# Reshaping an antibody interface against a Xanthomonadaceae DUF2489 protein

The target, a DUF2489 domain-containing protein from Xanthomonadaceae: MTQHMSHEEYIQSVRTRVVEICSGILDGTFPVLEGCRLLSSLRWEAQVDQSDTDFDTFTAIDSETDALPIGEVRRNWDPEALQALEPEIRSATEWASSLALPACKAVVQRFGA

The starting antibody Fv: VH: EVQLVQSGPELKKPGASVKVSCKASGYITKSFRMNWVRQAPGQGLEWMGWINTKNGFPTYADDFKGRFVFSLDTSVSTAYLQISSLKAEDTAVYYCERYLFKSNWGQGTLVTVSS VL: DIQVTQSPSSLSASVGDRVTITCITSTDVFKAVNWYQQKPGKVPKLLISGASNLQPGVPSRFSGSGSGTDFTLTISSLQPEDVATYYCLQIVQTPYTFGQGTKVEIK

Predicted structure:
Amino acid sequence: MTQHMSHEEYIQSVRTRVVEICSGILDGTFPVLEGCRLLSSLRWEAQVDQSDTDFDTFTAIDSETDALPIGEVRRNWDPEALQALEPEIRSATEWASSLALPACKAVVQRFGA
Amino acid sequence: EVQLVQSGPELKKPGASVKVSCKASGYITKSFRMNWVRQAPGQGLEWMGWINTKNGFPTYADDFKGRFVFSLDTSVSTAYLQISSLKAEDTAVYYCERYLFKSNWGQGTLVTVSS
Amino acid sequence: DIQVTQSPSSLSASVGDRVTITCITSTDVFKAVNWYQQKPGKVPKLLISGASNLQPGVPSRFSGSGSGTDFTLTISSLQPEDVATYYCLQIVQTPYTFGQGTKVEIK
């Protein structure tokens, strides 16, 4: 028998997902650009305040990098075009890590403690 | 590539108001943050805050809470800085700057406040 | 607020000299430090993002290093066109804070 999830249970499930993504970014097991994109998309469902600077950071990273092919969309790209973009993707990943790691640490402390 | 074009220089008297514009070209509604930076004559750079270009929510450094108001008109891709009750110490160049990875600076707007 | 202390405030060096500018933060900022160049009468320009990532079009004589609280901008061989004021900026926590600047001149 499947029960409907309560509103609070749903929000908590989203916040657990947020902690999992952030923890994966922190330990290097989750790609930082894809992770920031997911975190940005989860902001409202996690009921994060619009003044939250950590989620603003994830959204800023997503916005700065949204033209780059990351994750599953790469399958739809010409391999030579992907190869030409790899230096930019690598540079963006390094830049994004410098901002995302402190933000992820703060989020895990707030949500997962 | 986004280019930022700011409004021209302003000469104002103390107590007046000024509104500086920063128009983004290249149709970028996705510049998530538009920073504002002040530089008084002969001085260093000072971060004033930013406006979130998706929802219009501003964040201010403490020294700029009050008389300084950031705003956005997405229909013309323009960010604004309004300074009310101008003081002589507000004399500075005011820059808008697109967020840091793909950093682009406006040309700056000199605001001179003199009696 | 995170305080950012830049040193030296000014320096004068000969063409070809190695120049080092330091930036020290009051708390751990990871690698979230940018370096900016402002030539006389010009707008600021981002040189280095994330402590060490050289921006496109910036000459390879510029480099950045550091993590935590201690950061360095290095010009391996100073050129006449490098006359400028250099700023570091921490971007880990609002309010973002600039160092006070380092004015670099040619002897």
């Amino acid at each position: 028998m499947t029960q409907h999830m309560s509103h609070e249970e749903y929000i908590q499930s989203v916040r657990t997902r947020v902690v999992e993504i952030c923890s994966g970014i922190l330990d290097g097991t989750f790609p930082v650009l894809e992770g920031c994109r997911l975190l940005s998309s989860l902001r409202w469902e996690a009921q994060v305040d619009q003044s939250d600077t950590d989620f603003d950071t994830f959204t800023a990273i997503d916005s700065e990098t949204d033209a780059l092919p990351i994750g599953e969309v790469r399958r739809n790209w010409d391999p030579e075009a992907l190869q030409a973009l790899e230096p930019e993707i690598r540079s963006a990943t390094e830049w994004a890590s410098s901002l995302a790691l402190p933000a992820c640490k703060a989020v895990v402390q707030r949500f997962g403690a | 590539e986004v280019q930022l074009v700011q409004s021209g220089p302003e000469l104002k008297k103390p107590g007046a108001s000024v509104k500086v514009s920063c128009k983004a070209s290249g149709y970028i509604t996705k510049s998530f943050r538009m920073n504002w930076v002040r530089q008084a004559p002969g001085q260093g750079l000072e971060w004033m805050g930013w406006i979130n270009t998706k929802n219009g929510f501003p964040t201010y450094a403490d020294d700029f809470k009050g008389r300084f108001v950031f705003s956005l008109d997405t229909s013309v891709s323009t960010a604004y800085l309004q300074i009310s009750s101008l003081k002589a110490e507000d004399t500075a160049v005011y820059y808008c700057e697109r967020y840091l990875f793909k950093s682009n600076w406006g040309q700056g707007t000199l605001v001179t406040v003199s009696s | 607020d995170i305080q950012v202390t830049q040193s030296p405030s000014s320096l004068s060096a000969s063409v070809g000299d190695r120049v080092t500018i330091t930036c020290i933060t009051s708390t751990d900022v990871f690698k979230a430090v940018n370096w900016y160049q402002q030539k006389p009468g010009k707008v600021p320009k981002l040189l280095i993002s994330g402590a060490s990532n050289l921006q496109p079009g910036v000459p390879s004589r510029f480099s950045g290093s550091g993590s935590g609280t201690d950061f360095t901008l290095t010009i391996s061989s100073l050129q006449p066109e490098d006359v400028a004021t250099y700023y570091c900026l921490q971007i880990v926590q609002t309010p973002y804070t600039f160092g006070q600047g380092t004015k670099v001149e040619i002897k």

The site was largely helical. The heavy chain covered the Gln50–Ser51 loop and Asp56 through Asp66, while CDR-H3 and the light chain met Ser91 through Pro102. H: and L: mark heavy- and light-chain residues, numbered sequentially along each chain; unprefixed residues are the target's. All structures and binding outcomes were computed, not measured. Each mutant was built on and compared with the best design so far, called the reference.

## 1. H:S31N

H:Ser31, in CDR-H1, grazed Ser63. With H:S31N, predicted affinity was lost. The mutant had no reliable pose, so its contacts offered no explanation.

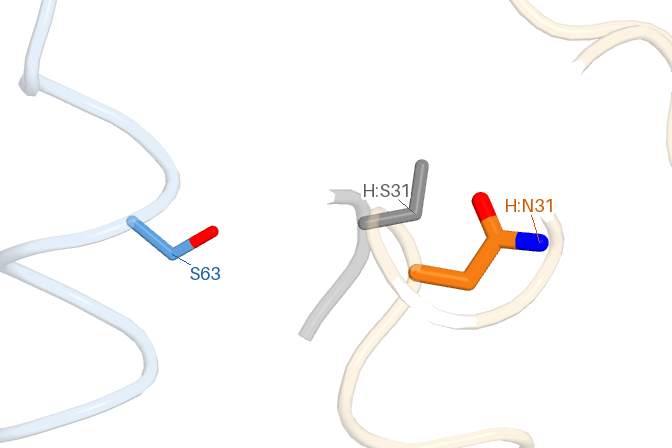
H:S31N beside Ser63, with the old side chain gray, the new one orange and target residues blue. The close-ups each come from a single predicted structure, whose polar contacts are dashed; the text follows the consensus of the predictions, so the two can differ.

## 2. H:R98H + H:F101S

In CDR-H3, H:Arg98 formed a salt bridge with Glu64, and H:Phe101 lay against Ser91, Ala92 and Trp95. The model suggested that the pair hindered recognition. No dependable pose emerged; losing either the charge or the aromatic surface could have been responsible.

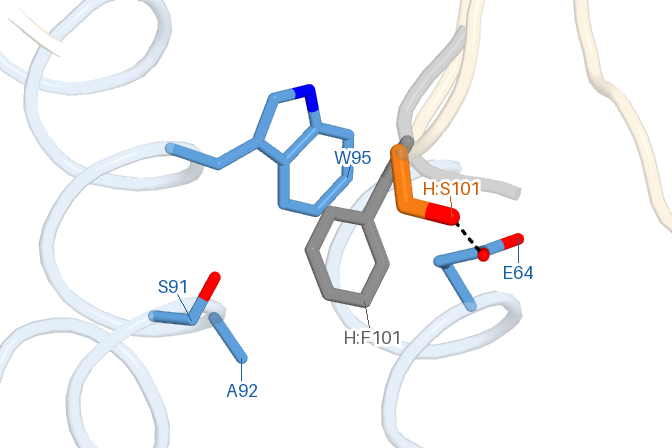
H:F101S with Glu64, Ser91, Ala92 and Trp95.

## 3. L:V92A

L:Val92, in CDR-L3, rested on Pro102. The prediction for L:V92A was a large improvement, and it became the reference. Alanine kept that contact, while H:Tyr99 and the H:Leu100 backbone gained hydrogen bonds to Trp95 and L:Phe30 reached Leu26. H:Lys30 lost its bonds to Ser63 and Asp66, and H:Tyr99 left Leu99. Removing the branch probably let the Fv settle differently.

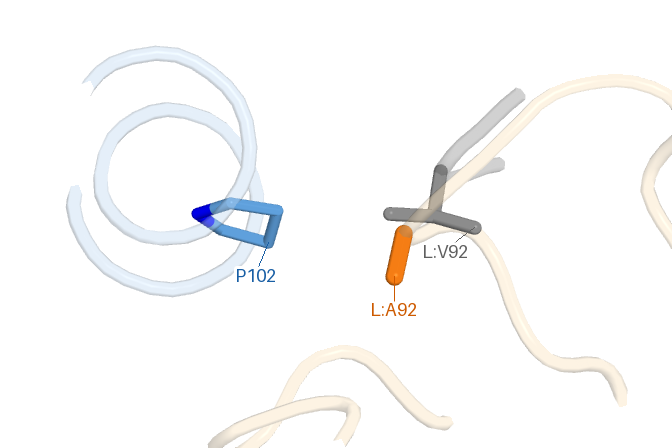
L:V92A beside Pro102.

## 4. H:F32Y + H:R33L

H:Phe32 covered Thr59 and Ala60, while H:Arg33 now hydrogen-bonded to Thr57 and the Thr53 backbone. Together the changes brought a large gain in predicted affinity and were carried forward.

H:Leu33 packed against Ala60, which H:Tyr32 only brushed. H:Trp50 gained a hydrogen bond to Asp56, H:Asn52 packed against that aspartate, and the H:Ser31 backbone bonded to Ser63, although the CDR-H3 hydrogen bonds to Trp95 disappeared. A compact leucine may have let CDR-H2 approach, but neither change was tested alone.

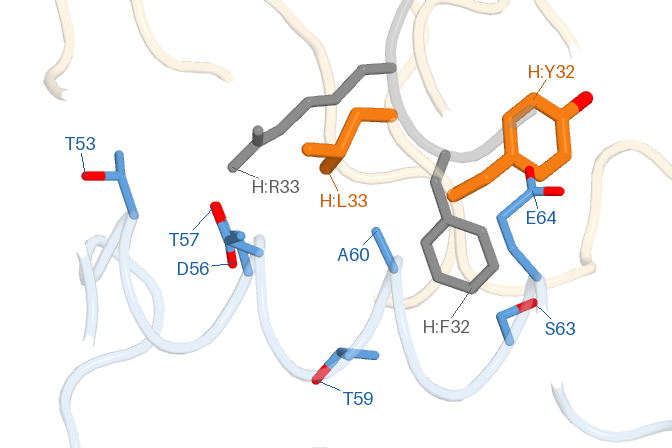
H:F32Y + H:R33L along the helix bearing Thr53, Thr57, Thr59 and Ala60.

## 5. H:L33Y + L:F30H

H:Leu33 sat on Ala60, and L:Phe30, in CDR-L1, spanned Leu26, Leu101, Pro102 and Lys105. Modelled recognition suffered badly. H:Tyr33 kept Ala60 and hydrogen-bonded to Asp56, but H:Trp50 and H:Asn52 lost their own bonds to it. L:His30 retained only Leu101 and Pro102. Tyrosine may have displaced better partners, or histidine may have been too polar for its patch.

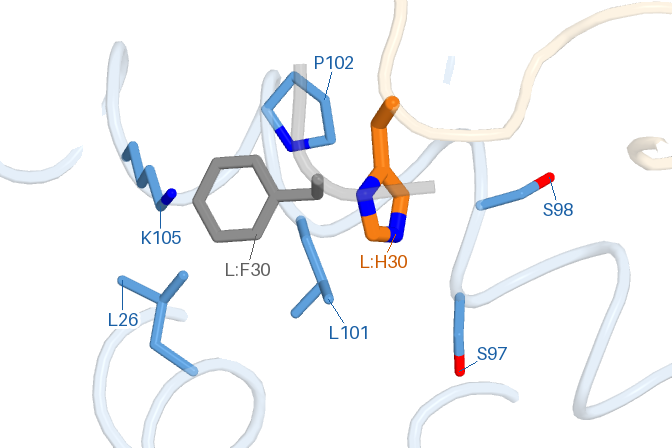
L:F30H with Leu26, Leu101, Pro102 and Lys105.

## 6. L:F30L + L:N53S

L:Phe30 covered that same patch, and L:Asn53, in CDR-L2, skimmed Glu94. The pair was predicted to be neutral, leaving the reference unchanged. L:Ser53 remained marginal. Leucine, like histidine, held only Leu101 and Pro102, suggesting that the lost Leu26 and Lys105 contacts did not explain the previous setback.

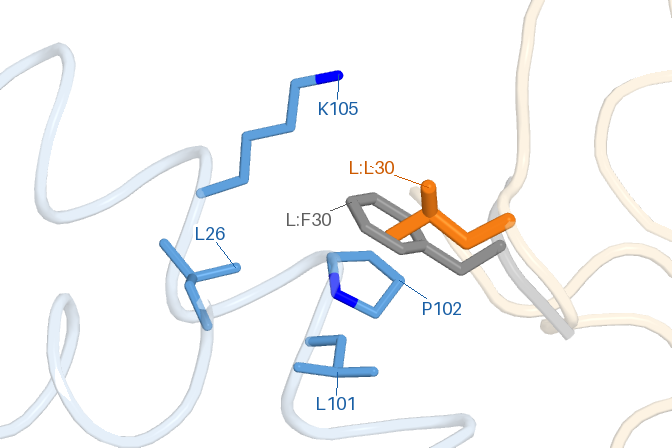
L:F30L with Leu26, Leu101, Pro102 and Lys105.

## 7. H:K30R + L:I91Y

H:Lys30 lay lightly against Ser63 and Asp66, while L:Ile91 packed against Leu99. Predicted affinity fell sharply. The pose shifted: H:Arg30 merely skimmed Ser63 through Ala67, L:Tyr91 found no stable partner, and L:Phe30 lost Leu26, Leu101 and Pro102. Tyrosine may have been too bulky beside Leu99, though arginine could have contributed.

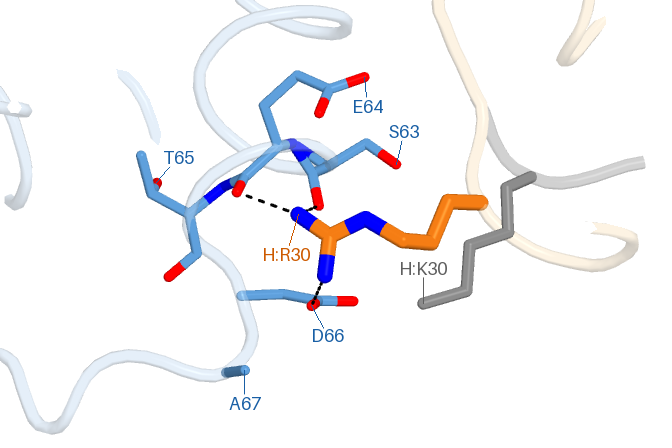
H:K30R along Ser63 through Ala67.

## 8. L:G50R + L:Y96F

L:Gly50 grazed Ser98, and L:Tyr96 grazed Thr57 and Leu99. The model suggested poorer recognition for this pair. The Fv took a different pose, with L:Arg50 against Trp95 and L:Phe96 making no lasting contact. Arginine perhaps needed room that glycine had left free, but the missing hydroxyl could also have mattered.

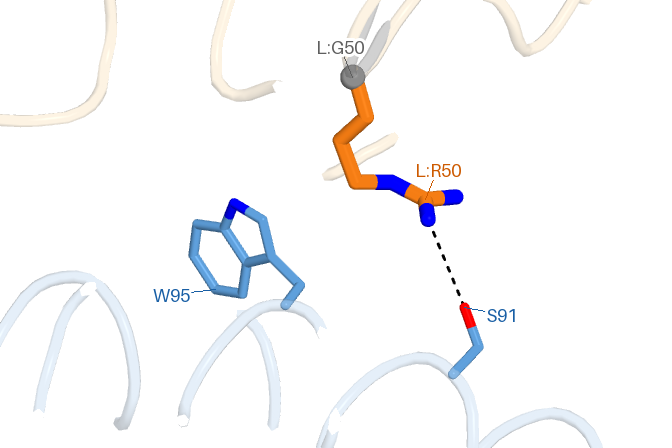
L:G50R near Ser91 and Trp95, with the old binder overlaid on the new pose.

## 9. H:F57Y + H:F101Y

H:Phe57, in CDR-H2, lay on Gln50 and Ser51; H:Phe101 contacted Glu64, Ala92 and Trp95. The computed result was neutral, and the reference stayed. Both tyrosines kept those partners, except Ala92, so the rings probably mattered more than the added hydroxyls.

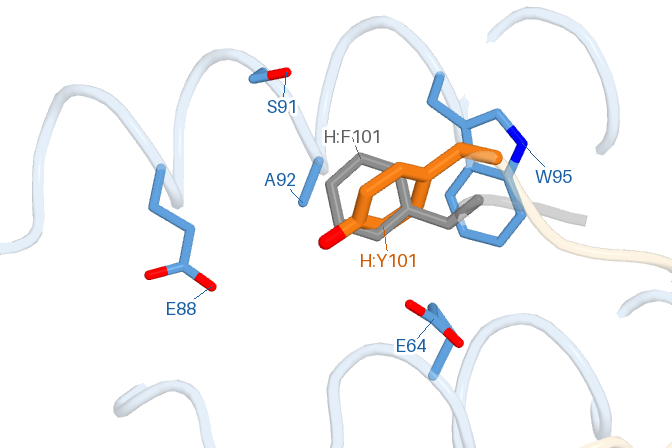
H:F101Y with Glu64, Ala92 and Trp95.

## 10. H:F57N + L:Y96F

H:Phe57 covered the Gln50–Ser51 loop, while L:Tyr96 lightly touched Thr57 and Leu99. The changes caused a large loss of predicted affinity. H:Asn57 traded packing for a hydrogen bond to the Gln50 backbone, L:Phe96 again lacked a steady partner, and H:Trp50 lost its bond to Asp56. The polar contact may have been poor compensation for a ring, although L:Y96F had now appeared in two setbacks.

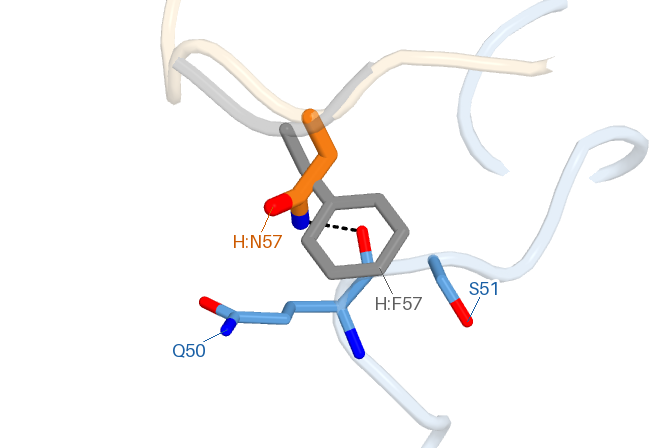
H:F57N beside Gln50 and Ser51.

## 11. H:F101Y

H:Phe101, nestled against Glu64, Ala92 and Trp95, was now changed alone. The model suggested no real effect on recognition, and phenylalanine stayed. Tyrosine preserved all those contacts, its hydroxyl apparently tolerated but unrewarded.

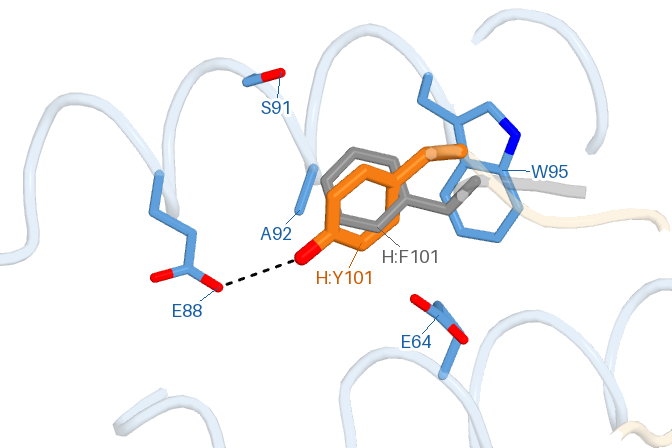
H:F101Y among Glu64, Glu88, Ser91, Ala92 and Trp95.

## 12. H:Y99L + H:L100S

H:Tyr99 leaned on Leu99, and H:Leu100 on Ala60, Glu64 and Trp95. The prediction was an improvement, making this mutant the reference.

H:Ser100 hydrogen-bonded to Glu64, while H:Leu99 made only glancing contacts. H:Phe101 reached Glu88, H:Lys102 formed a salt bridge with it, and L:Asn53 bonded to the Ser91 backbone. A hydroxyl plausibly suited the Glu64 carboxylate better than leucine had, and the slimmer loop may have fitted more closely. The two contributions could not be separated.

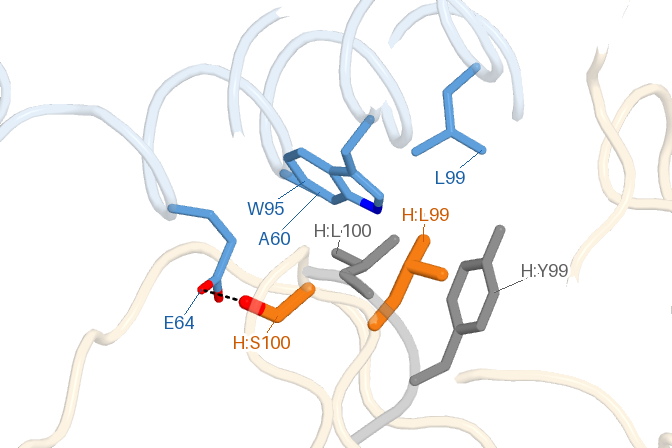
H:Y99L + H:L100S with Ala60, Glu64, Trp95 and Leu99.

## 13. H:S31A

H:Ser31 hydrogen-bonded to Ser63 through its backbone. With alanine, predicted affinity was neither gained nor lost, and serine stayed. The bond survived, as it needed no side chain, and H:Lys30 now packed against Ser63.

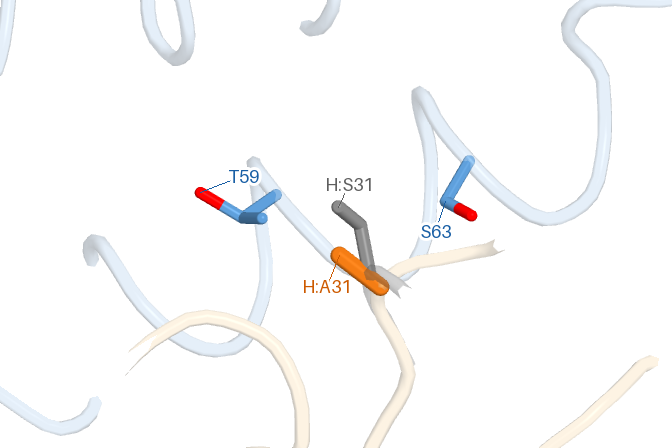
H:S31A near Thr59 and Ser63.

## 14. H:S31K + H:F57W

H:Ser31 held that backbone bond, and H:Phe57 covered Gln50 and Ser51. Modelled recognition was essentially unaffected, so neither change was kept. Both sets of contacts persisted, and the H:Ser100 backbone gained a bond to Trp95. Tolerance of lysine argued against bulk as the cause of the H:S31N setback, though that arose in an earlier interface.

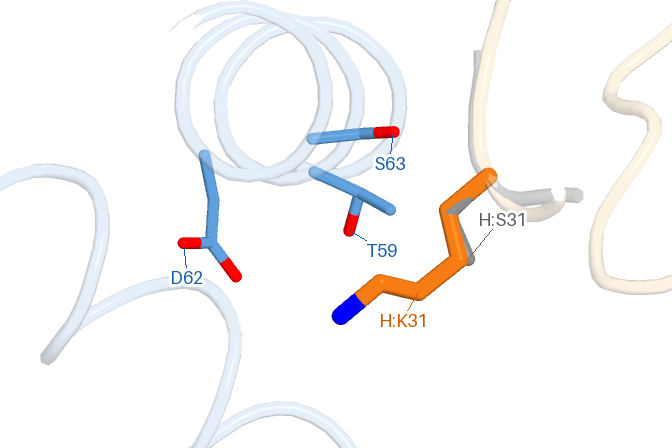
H:S31K near Thr59, Asp62 and Ser63.

## 15. L:I91L + L:T94I

L:Ile91 contacted Leu99, while L:Thr94 both packed against and hydrogen-bonded to Thr53. The pair was neutral in the prediction and was not adopted. L:Leu91 kept Leu99, and L:Ile94 kept the packing without the bond, suggesting that aliphatic contact sufficed.

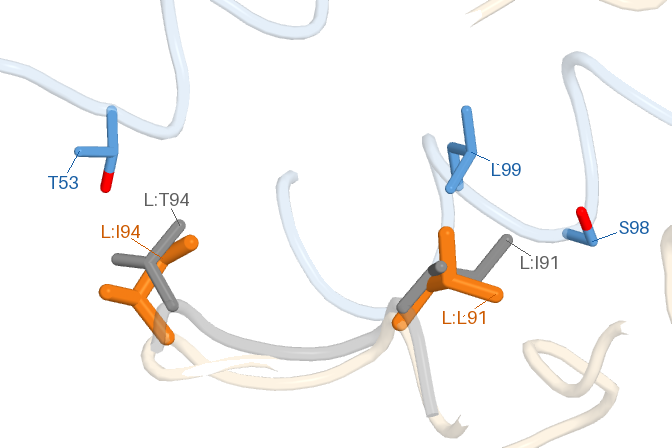
L:I91L + L:T94I with Thr53, Ser98 and Leu99.

## 16. L:F30L

L:Phe30 now touched Leu101, Pro102 and Lys105. With leucine alone, predicted affinity held level, and the reference stood. Lys105 dropped out of contact, while the H:Ser100 backbone bonded to Trp95. Nonpolar cover of Leu101 and Pro102 seemed enough.

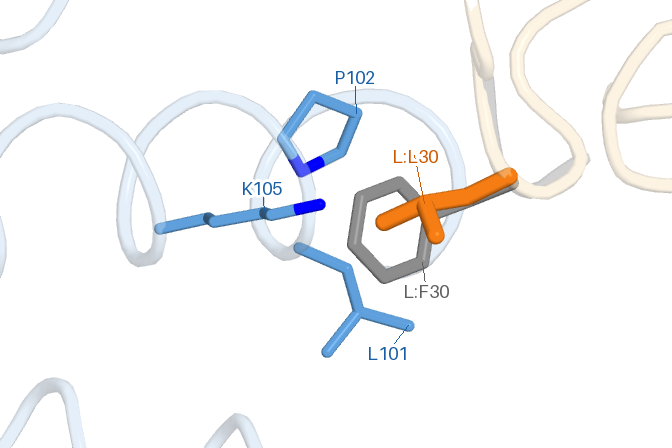
L:F30L with Leu101, Pro102 and Lys105.

## 17. L:A92S

L:Ala92 rested on Pro102. The model suggested that serine left recognition about the same, so alanine stayed. The contact persisted; since both residues were smaller than the original valine, size probably mattered more than polarity.

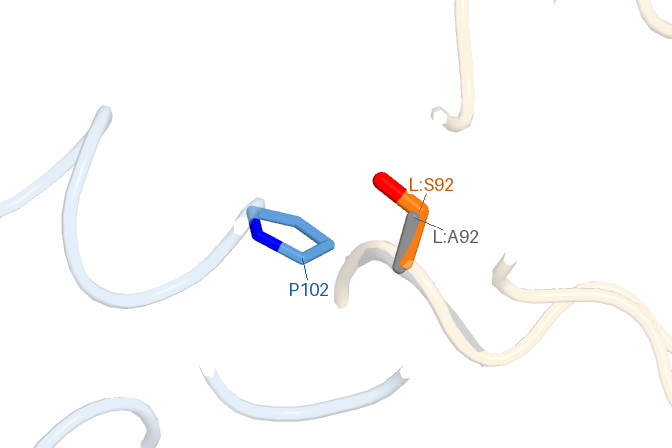
L:A92S beside Pro102.

## The best design and what the target wants

Mutant 12 was best overall, combining L:V92A with H:F32Y + H:R33L and H:Y99L + H:L100S. Its predicted binding was far better than the start's, with a confidently modelled interface.

Its sequence: VH: EVQLVQSGPELKKPGASVKVSCKASGYITKSYLMNWVRQAPGQGLEWMGWINTKNGFPTYADDFKGRFVFSLDTSVSTAYLQISSLKAEDTAVYYCERLSFKSNWGQGTLVTVSS VL: DIQVTQSPSSLSASVGDRVTITCITSTDVFKAVNWYQQKPGKVPKLLISGASNLQPGVPSRFSGSGSGTDFTLTISSLQPEDVATYYCLQIAQTPYTFGQGTKVEIK

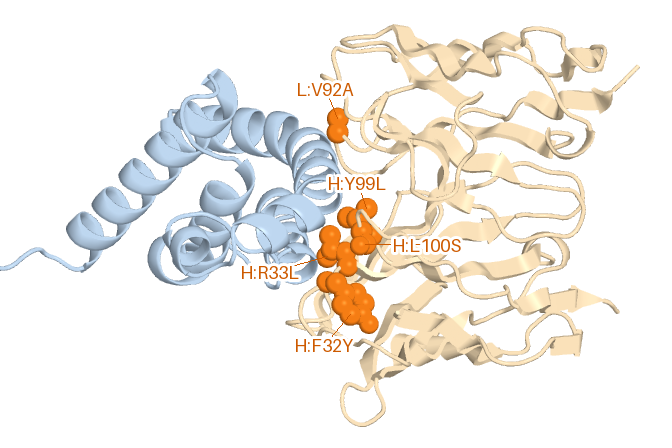
The final complex, with the target pale blue, the binder pale orange and side chains differing from the start as orange spheres.

The predictions favored polar partners for the target's acidic residues: H:Trp50 and H:Asn52 at Asp56, H:Arg98 and H:Ser100 at Glu64, and H:Lys102 at Glu88. Around these, they favored aromatics at H:57 over Gln50–Ser51 and at H:101 against Trp95, leucine at H:33 on Ala60, an aliphatic residue at L:91 on Leu99, and a hydrophobe at L:30 over Leu101 and Pro102. The clearest single lesson was to keep L:92 small beside Pro102. H:31, which bonded through its backbone, accepted serine, alanine or lysine in the later interface.

The predictions cautioned against valine at L:92 and, in the starting interface, asparagine at H:31. Less certainly, because these changes came in pairs, they argued against tyrosine at H:33 or L:91, arginine at L:50, losing H:Arg98 or the L:Tyr96 hydroxyl, and polar replacements for the rings at H:57, H:101 and L:30.